Substitutions in a nanobody directed at a response regulator receiver domain

The target was a response regulator receiver domain-containing protein from Chryseobacterium.

Target sequence: MKCIIVNDDSEMRKTIGKLIGHSRGMKLLSVFNSTSEAALFLRDNCVDLVFFDIQMYDVKNLEFIQNISERTFVIYIPEFSPFVNTTKKPQLEQLSESTIAKRFKKGVDEARIFLKLIKKEKPDILDDYFVI

Starting nanobody, numbered sequentially along the chain: QVQLVETGGGLVQAGGSLRLSCAASGSTLGIASMGWFRQAPGKEREFVATISWYLGDAYYADSVKGRFTISRDNGKNMVYLQMHSLKPEDTAIYYCAASRLFLGESPRVANYWGQGTQVTVSS

A model of the two together, with the target as the first chain:
């Protein structure tokens, strides 16, 4: 699986990068801190899997998700979760490394099934060309 | 894109059961999660349940755990919400939702929404 990271937190990019490096059959192609740079890369490169967290309140980030190829799987791994708090300034709790690793594994397991089905239903044109 | 159509809403007495169905059509490739949200009159829309599309891992709001079951049928592009032990506070418009993202345990704003189906639970 060829993958990229699109995440605006440097520690999260490092954590996901390490998880990819320890995962069988995964190749990290590039890492981005903005959806604009990632969009340019996706235009010119075949990518199977995107690990994503950039603030989704920005319309351009929503457009990025909507414009990703339907043959690409997108895993959301947030660095923070919302929580109920009693203060006047609500804060997000940072996810532990073990929680991040669990979400990564579940997302990758889903992606492997998706990519197998995509390959069976709409095989790559280059694969068909070389088979003949 | 994707069109979502809910069915199975209606009027039911407290303690009763109801099953909601959601049919997905159009460009359904790339949907990674589906789920149910609800909105009671005068309240914010709230998360009910989500299911991962390929492995079928289910996640629930605390208020419905043990009473509601989400399931899917990949072959029919269907998602279901089986509701048991219904309470008057479950009265709401129930919306089917779908996402391009694998969300895991983190419920988020979906990319696609159905029109909703009314569920009314009388005392």
């Amino acid at each position: 699986m060829k993958c990229i990271i699109v995440n605006d937190d440097s520690e999260m990019r490092k954590t996901i990068g390490k998880l990819i490096g320890h995962s069988r059959g995964m190749k990290l192609l590039s890492v981005f801190n903005s959806t604009s740079e990632a969009a340019l890369f996706l235009r010119d490169n075949c990518v199977d899997l995107v690990f994503f967290d950039i603030q989704m309140y920005d319309v351009k980030n929503l457009e990025f998700i909507q414009n990703i190829s339907e043959r690409t799987f997108v895993i959301y791994i947030p660095e923070f979760s919302p929580f109920v708090n009693t203060t006047k300034k609500p804060q997000l709790e940072q996810l532990s490394e073990s929680t991040i690793a669990k979400r990564f594994k579940k997302g990758v397991d889903e992606a492997r099934i998706f990519l197998k089905l995509i390959k069976k239903e709409k095989p790559d044109i280059l694969d068909d060309y070389f088979v003949i | 894109q994707v069109q979502l159509v809910e069915t199975g809403g209606g009027l039911v007495q407290a303690g009763g059961s109801l099953r909601l169905s959601c049919a997905a059509s159009g460009s359904t490739l790339g949907i990674a999660s589906m789920g149910w949200f609800r909105q009671a009159p005068g309240k914010e829309r709230e998360f009910v349940a989500t299911i991962s599309w390929y492995l079928g891992d289910a996640y629930y709001a605390d208020s419905v755990k043990g009473r509601f079951t989400i399931s899917r049928d990949n072959g029919k592009n269907m998602v279901y919400l089986q509701m048991h032990s219904l309470k008057p506070e479950d009265t709401a418009i129930y919306y089917c939702a779908a996402s391009r993202l694998f969300l895991g345990e983190s419920p988020r704003v979906a990319n696609y929404w159905g029109q909703g189906t009314q569920v009314t639970v009388s005392s």

All structures and binding effects described here were predicted by computation, and none was measured experimentally.

The first design, with G30V, A32Y and F102R, was likely a far poorer binder than the starting nanobody, which served as the reference. In the reference, F102 of CDR3 lay against target F73, I75, K106, G107 and E110, and its backbone paired with target V74 and Y76. In CDR1, A32 touched target F73 and G30 grazed target E70. The variant could not be placed reliably, and no single substitution could be blamed.

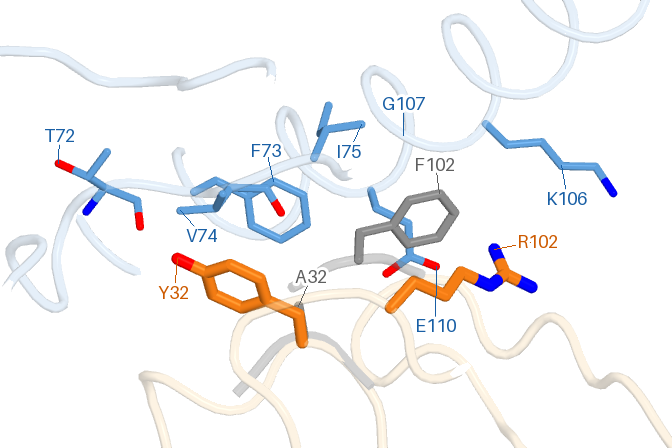
F102R and A32Y overlaid on the earlier pose near target F73, I75 and E110, with old side chains gray, new ones orange and target residues blue. These views use one predicted model apiece and draw its polar contacts as dashes; a bond that most other predictions lack is treated as absent in the text.

For S52N, R100G and R108P, the model predicted severely impaired binding. All three original binder residues had made hydrogen bonds: S52 to target E110, R100 to the backbone of target I68, S69 and T72, and R108 to target Y76. No dependable complex emerged. Glycine and proline lack arginine's hydrogen-bonding side chain and may also have altered the shape of CDR3.

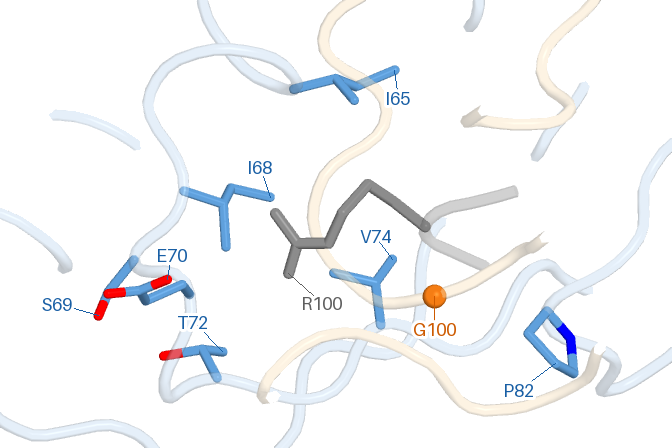
R100G beside target I65, I68, S69 and T72.

L103S was predicted to enhance affinity. Serine still rested against target Y76, as leucine had, while binder F102 lost its contact with target I75. These contacts did not explain the gain, though they suggested that a large hydrophobic side chain was unnecessary here. This design became the reference.

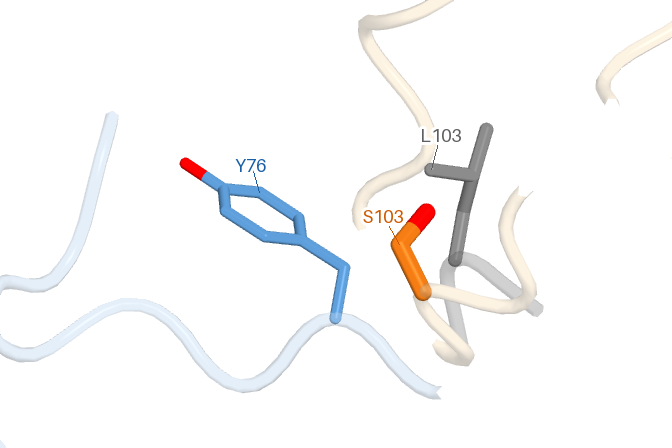
L103S beside target Y76.

With L55G, R100N and F102Y, the nanobody was expected to bind far worse. Binder L55 had covered target D109, E110 and I113, and R100 had reached the backbone of target S69 and T72. The substitutions removed one side chain, shortened another and added a hydroxyl to the ring at 102. Their effects could not be separated, and the bound arrangement was uncertain.

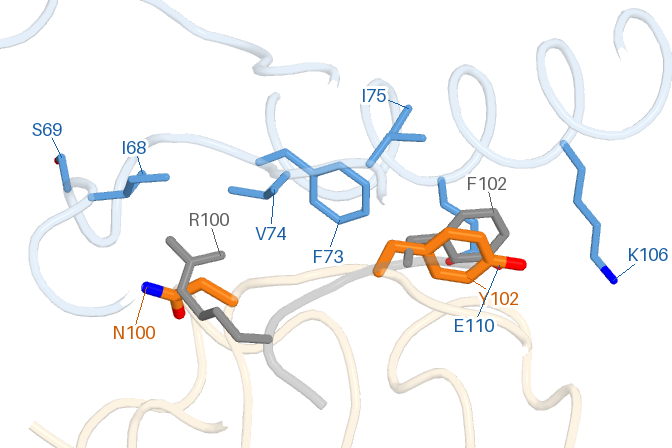
F102Y and R100N near target S69, F73, V74 and E110.

Predicted binding, given S52T, stayed about level. Serine had hydrogen-bonded to target E110, whereas threonine only brushed it, so that bond appeared to contribute little. The reference kept serine.

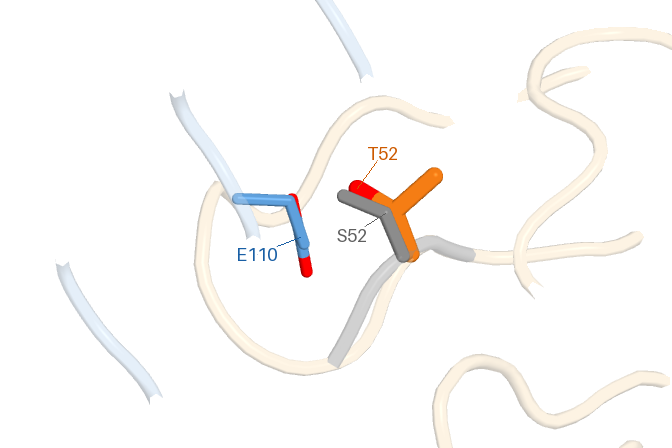
S52T beside target E110.

Once Y54E was introduced, the modelled interaction weakened sharply. This CDR2 tyrosine had lain on a hydrophobic patch formed by target F73, I113, F114 and L117. Glutamate kept the backbone hydrogen bond to target E110 but lost F73 and L117. Elsewhere, binder Y59 lost its hydrogen bond to target K106, and binder S103 its contact with target Y76. A carboxylate probably suited neither the nonpolar patch nor the negative charge of E110.

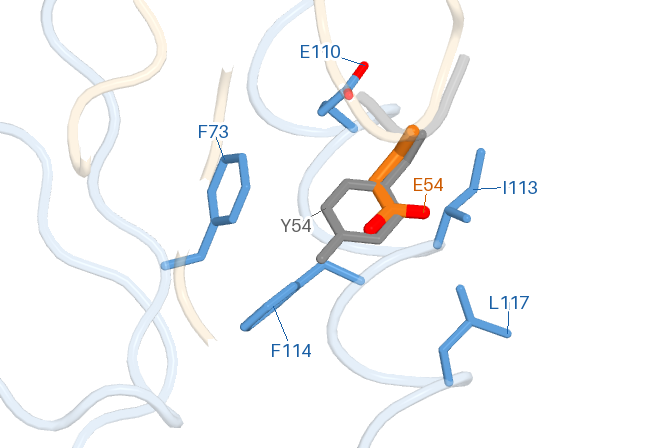
Y54E among target F73, E110, I113, F114 and L117.

F102K alone likely made a far poorer binder than the reference. Lysine preserved the backbone pairing with target V74 and Y76 and formed a salt bridge with target E79. Target K106 gained a salt bridge to binder D57 but lost its contacts with binder residues 59 and 102. The new charge pairs apparently could not compensate for removing a flat, nonpolar ring from between the target's strand and helix.

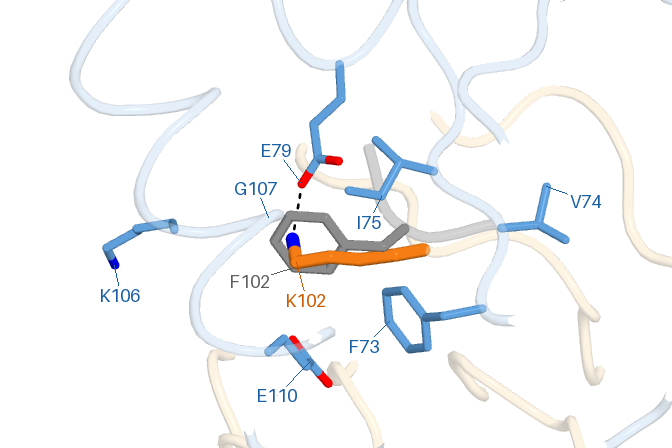
F102K among target F73, E79, K106, G107 and E110.

The model indicated improved binding for S27G, W53R and N111F. Binder positions 27 and 53 remained in glancing contact with target E70 and E110, respectively. In CDR3, however, N111 had scarcely reached target I65, whereas F111 packed against both I65 and Q66. That packing was a plausible source of the gain, although it was not tested alone. All three substitutions entered the reference.

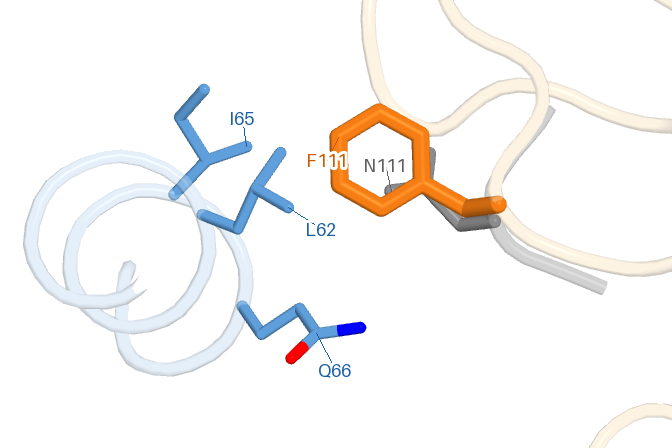
N111F near target L62, I65 and Q66.

L55H was computed to be affinity-reducing. Histidine retained leucine's packing against target D109, E110 and I113 and the backbone hydrogen bond to E110, while binder R53 and Y54 gained contacts with that glutamate. The contacts therefore did not explain the loss. A polar ring may simply have matched this part of the helix less well than leucine.

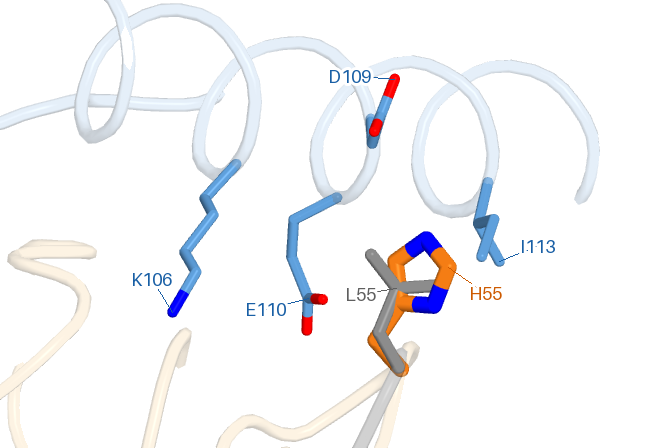
L55H beside target D109, E110 and I113.

With L29F, A32S and L101F, the nanobody was expected to bind worse. Binder L29 had packed against target E70 and F114, which phenylalanine only skimmed, while S32 kept alanine's contact with target F73. At binder position 101, phenylalanine retained target V74 and Y76 but exchanged I65 for M56. Either ring may have fitted less well than leucine, though an effect of serine could not be excluded.

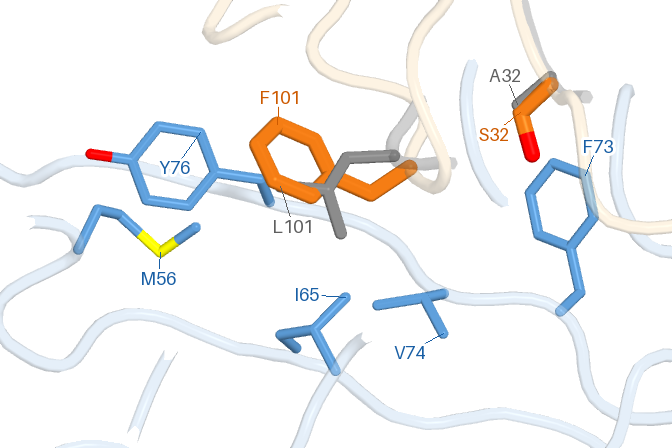
L101F and A32S near target M56, I65, F73, V74 and Y76.

When S52T was tried on the updated reference, predicted binding again held roughly level. The hydrogen bond to target E110 disappeared, as did the contact between binder A32 and target F73, while binder Y54 and F102 gained packing against target E110 and I75, respectively. The substitution was not retained.

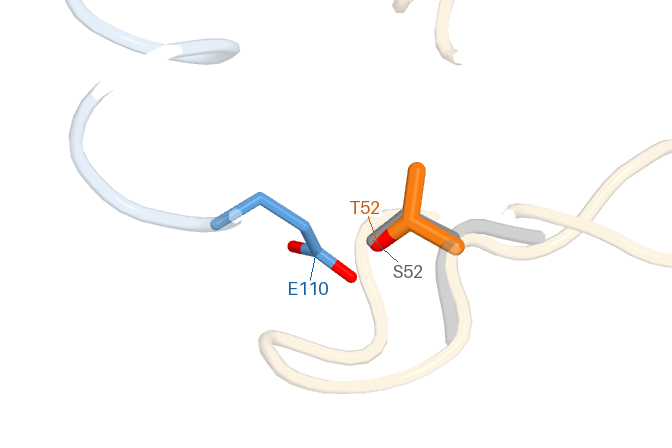
S52T next to target E110.

Once R53P, Y59V and R108F were introduced, the modelled interaction strengthened. Binder R53 had hardly met target E110, whereas proline packed against both E110 and F73. V59 gave up the hydrogen bond to target K106, and F108 lost arginine's contacts with target Y57 and P82; neither touched the target consistently. The nanobody shifted, with its Y54 now packing against target E110 and its P107 against target P82. Proline's packing or the new seating might have explained the gain, but no substitution was isolated. This design became the reference.

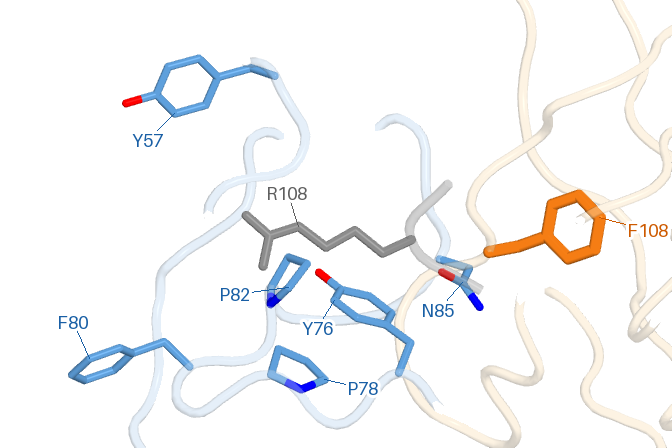
R108F near target Y57, Y76, P78 and P82.

L101V gave a binder likely on par with the reference. Valine kept leucine's contacts with target I65, V74 and Y76 and added M56, suggesting that this hydrophobic surface accepted either branched side chain. Leucine was kept.

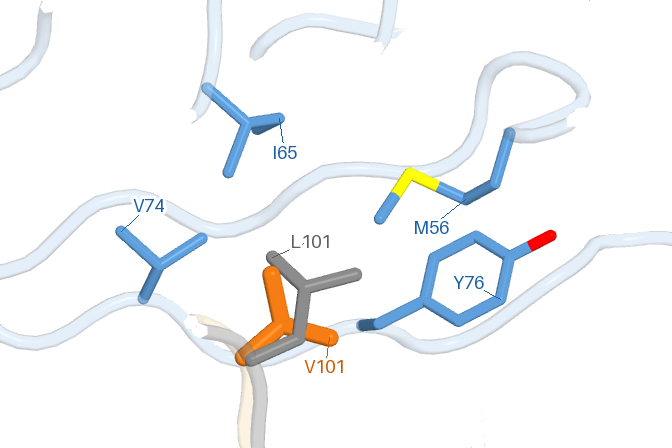
L101V among target M56, I65, V74 and Y76.

For Y54K, F102Y and F111Y, the model pointed to greatly impaired binding. K54 lost tyrosine's packing against target E110 and F114, Y102 lost target K106, and Y111 lost target L62. The nanobody shifted, and its P53, R100 and P107 also lost packing. Each substitution had made an aromatic contact residue more polar, which probably hindered burial, although their individual costs remained unknown.

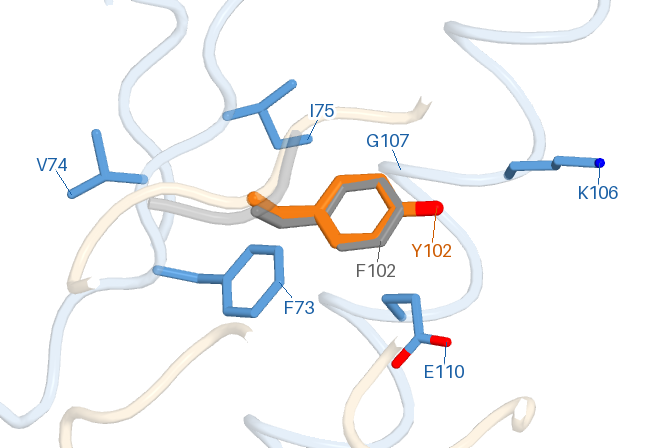
F102Y among target F73, V74, K106, G107 and E110.

L55I was predicted to be about affinity-neutral. Isoleucine reproduced leucine's packing against target D109, E110 and I113 and its backbone hydrogen bond to E110. Together with the histidine result, this suggested a preference for an aliphatic side chain. The reference was unchanged.

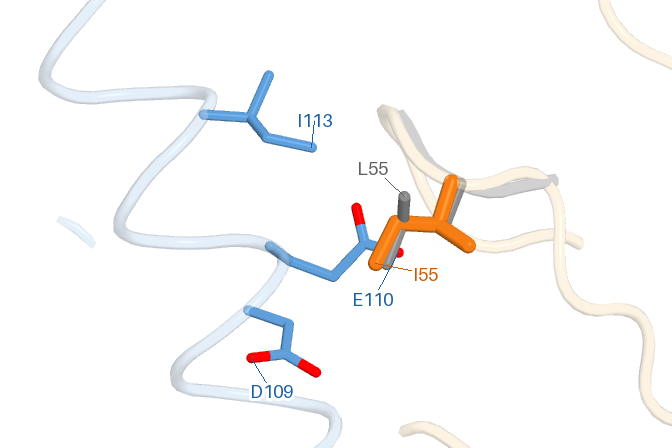
L55I beside target D109, E110 and I113.

With G30N, L55F and S106P, the nanobody was expected to bind far worse. N30, like glycine, made only marginal contact. F55 lost target D109 and the backbone hydrogen bond to E110. Binder S106 had hydrogen-bonded to target R103 and the Y76 backbone and touched P78, but proline, which cannot donate a hydrogen bond, held no steady contact. The nanobody also shifted, separating its P53 from target F73. Any of these losses could have contributed.

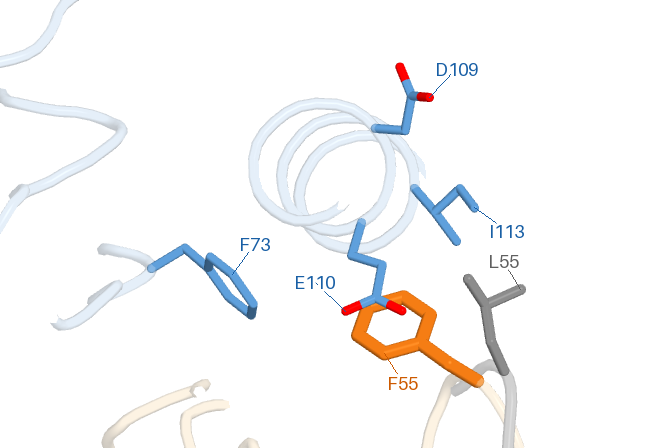
L55F near target F73, D109, E110 and I113.

Predicted binding, given G30H, P53G and F102L, dropped steeply. Binder G30 had only grazed target E70, but P53 and F102 had both packed against target F73 and E110. Removing both rings may have undermined that shared site, although no reliable complex was available to show it.

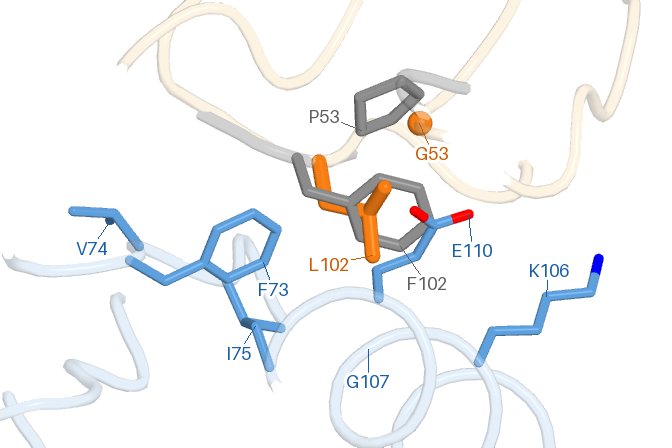
F102L and P53G near target F73, V74, K106 and E110.

The best design overall thus carried S27G, W53P (by way of arginine), Y59V, L103S, R108F and N111F. It was predicted to bind far better than the starting nanobody, with a confidently modelled interface.

Final sequence: QVQLVETGGGLVQAGGSLRLSCAASGGTLGIASMGWFRQAPGKEREFVATISPYLGDAVYADSVKGRFTISRDNGKNMVYLQMHSLKPEDTAIYYCAASRLFSGESPFVAFYWGQGTQVTVSS

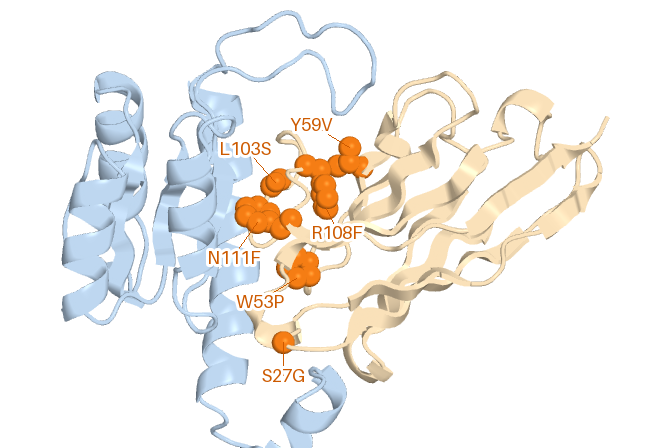
The final complex, with the target pale blue, the binder pale orange and side chains that differ from the start as orange spheres.

The predictions favored a binder built around two aromatic residues: F102, between target F73 and the helix bearing K106 and E110, with its backbone paired to V74 and Y76, and Y54, on target I113, F114 and L117. Around them, they favored leucine or isoleucine at binder position 55, leucine or valine at 101, and serine over leucine at 103, while 52 accepted serine or threonine. P53 and F111 added nonpolar packing, and R100 and S106 supplied hydrogen bonds to the target backbone, though these four binder residues were tested only in combinations. The predictions most clearly disfavored a charge at binder position 54 or 102, even one that formed a salt bridge, and to a lesser degree histidine at 55. Every design that replaced F102, even with tyrosine or leucine alongside other substitutions, was predicted to bind far worse.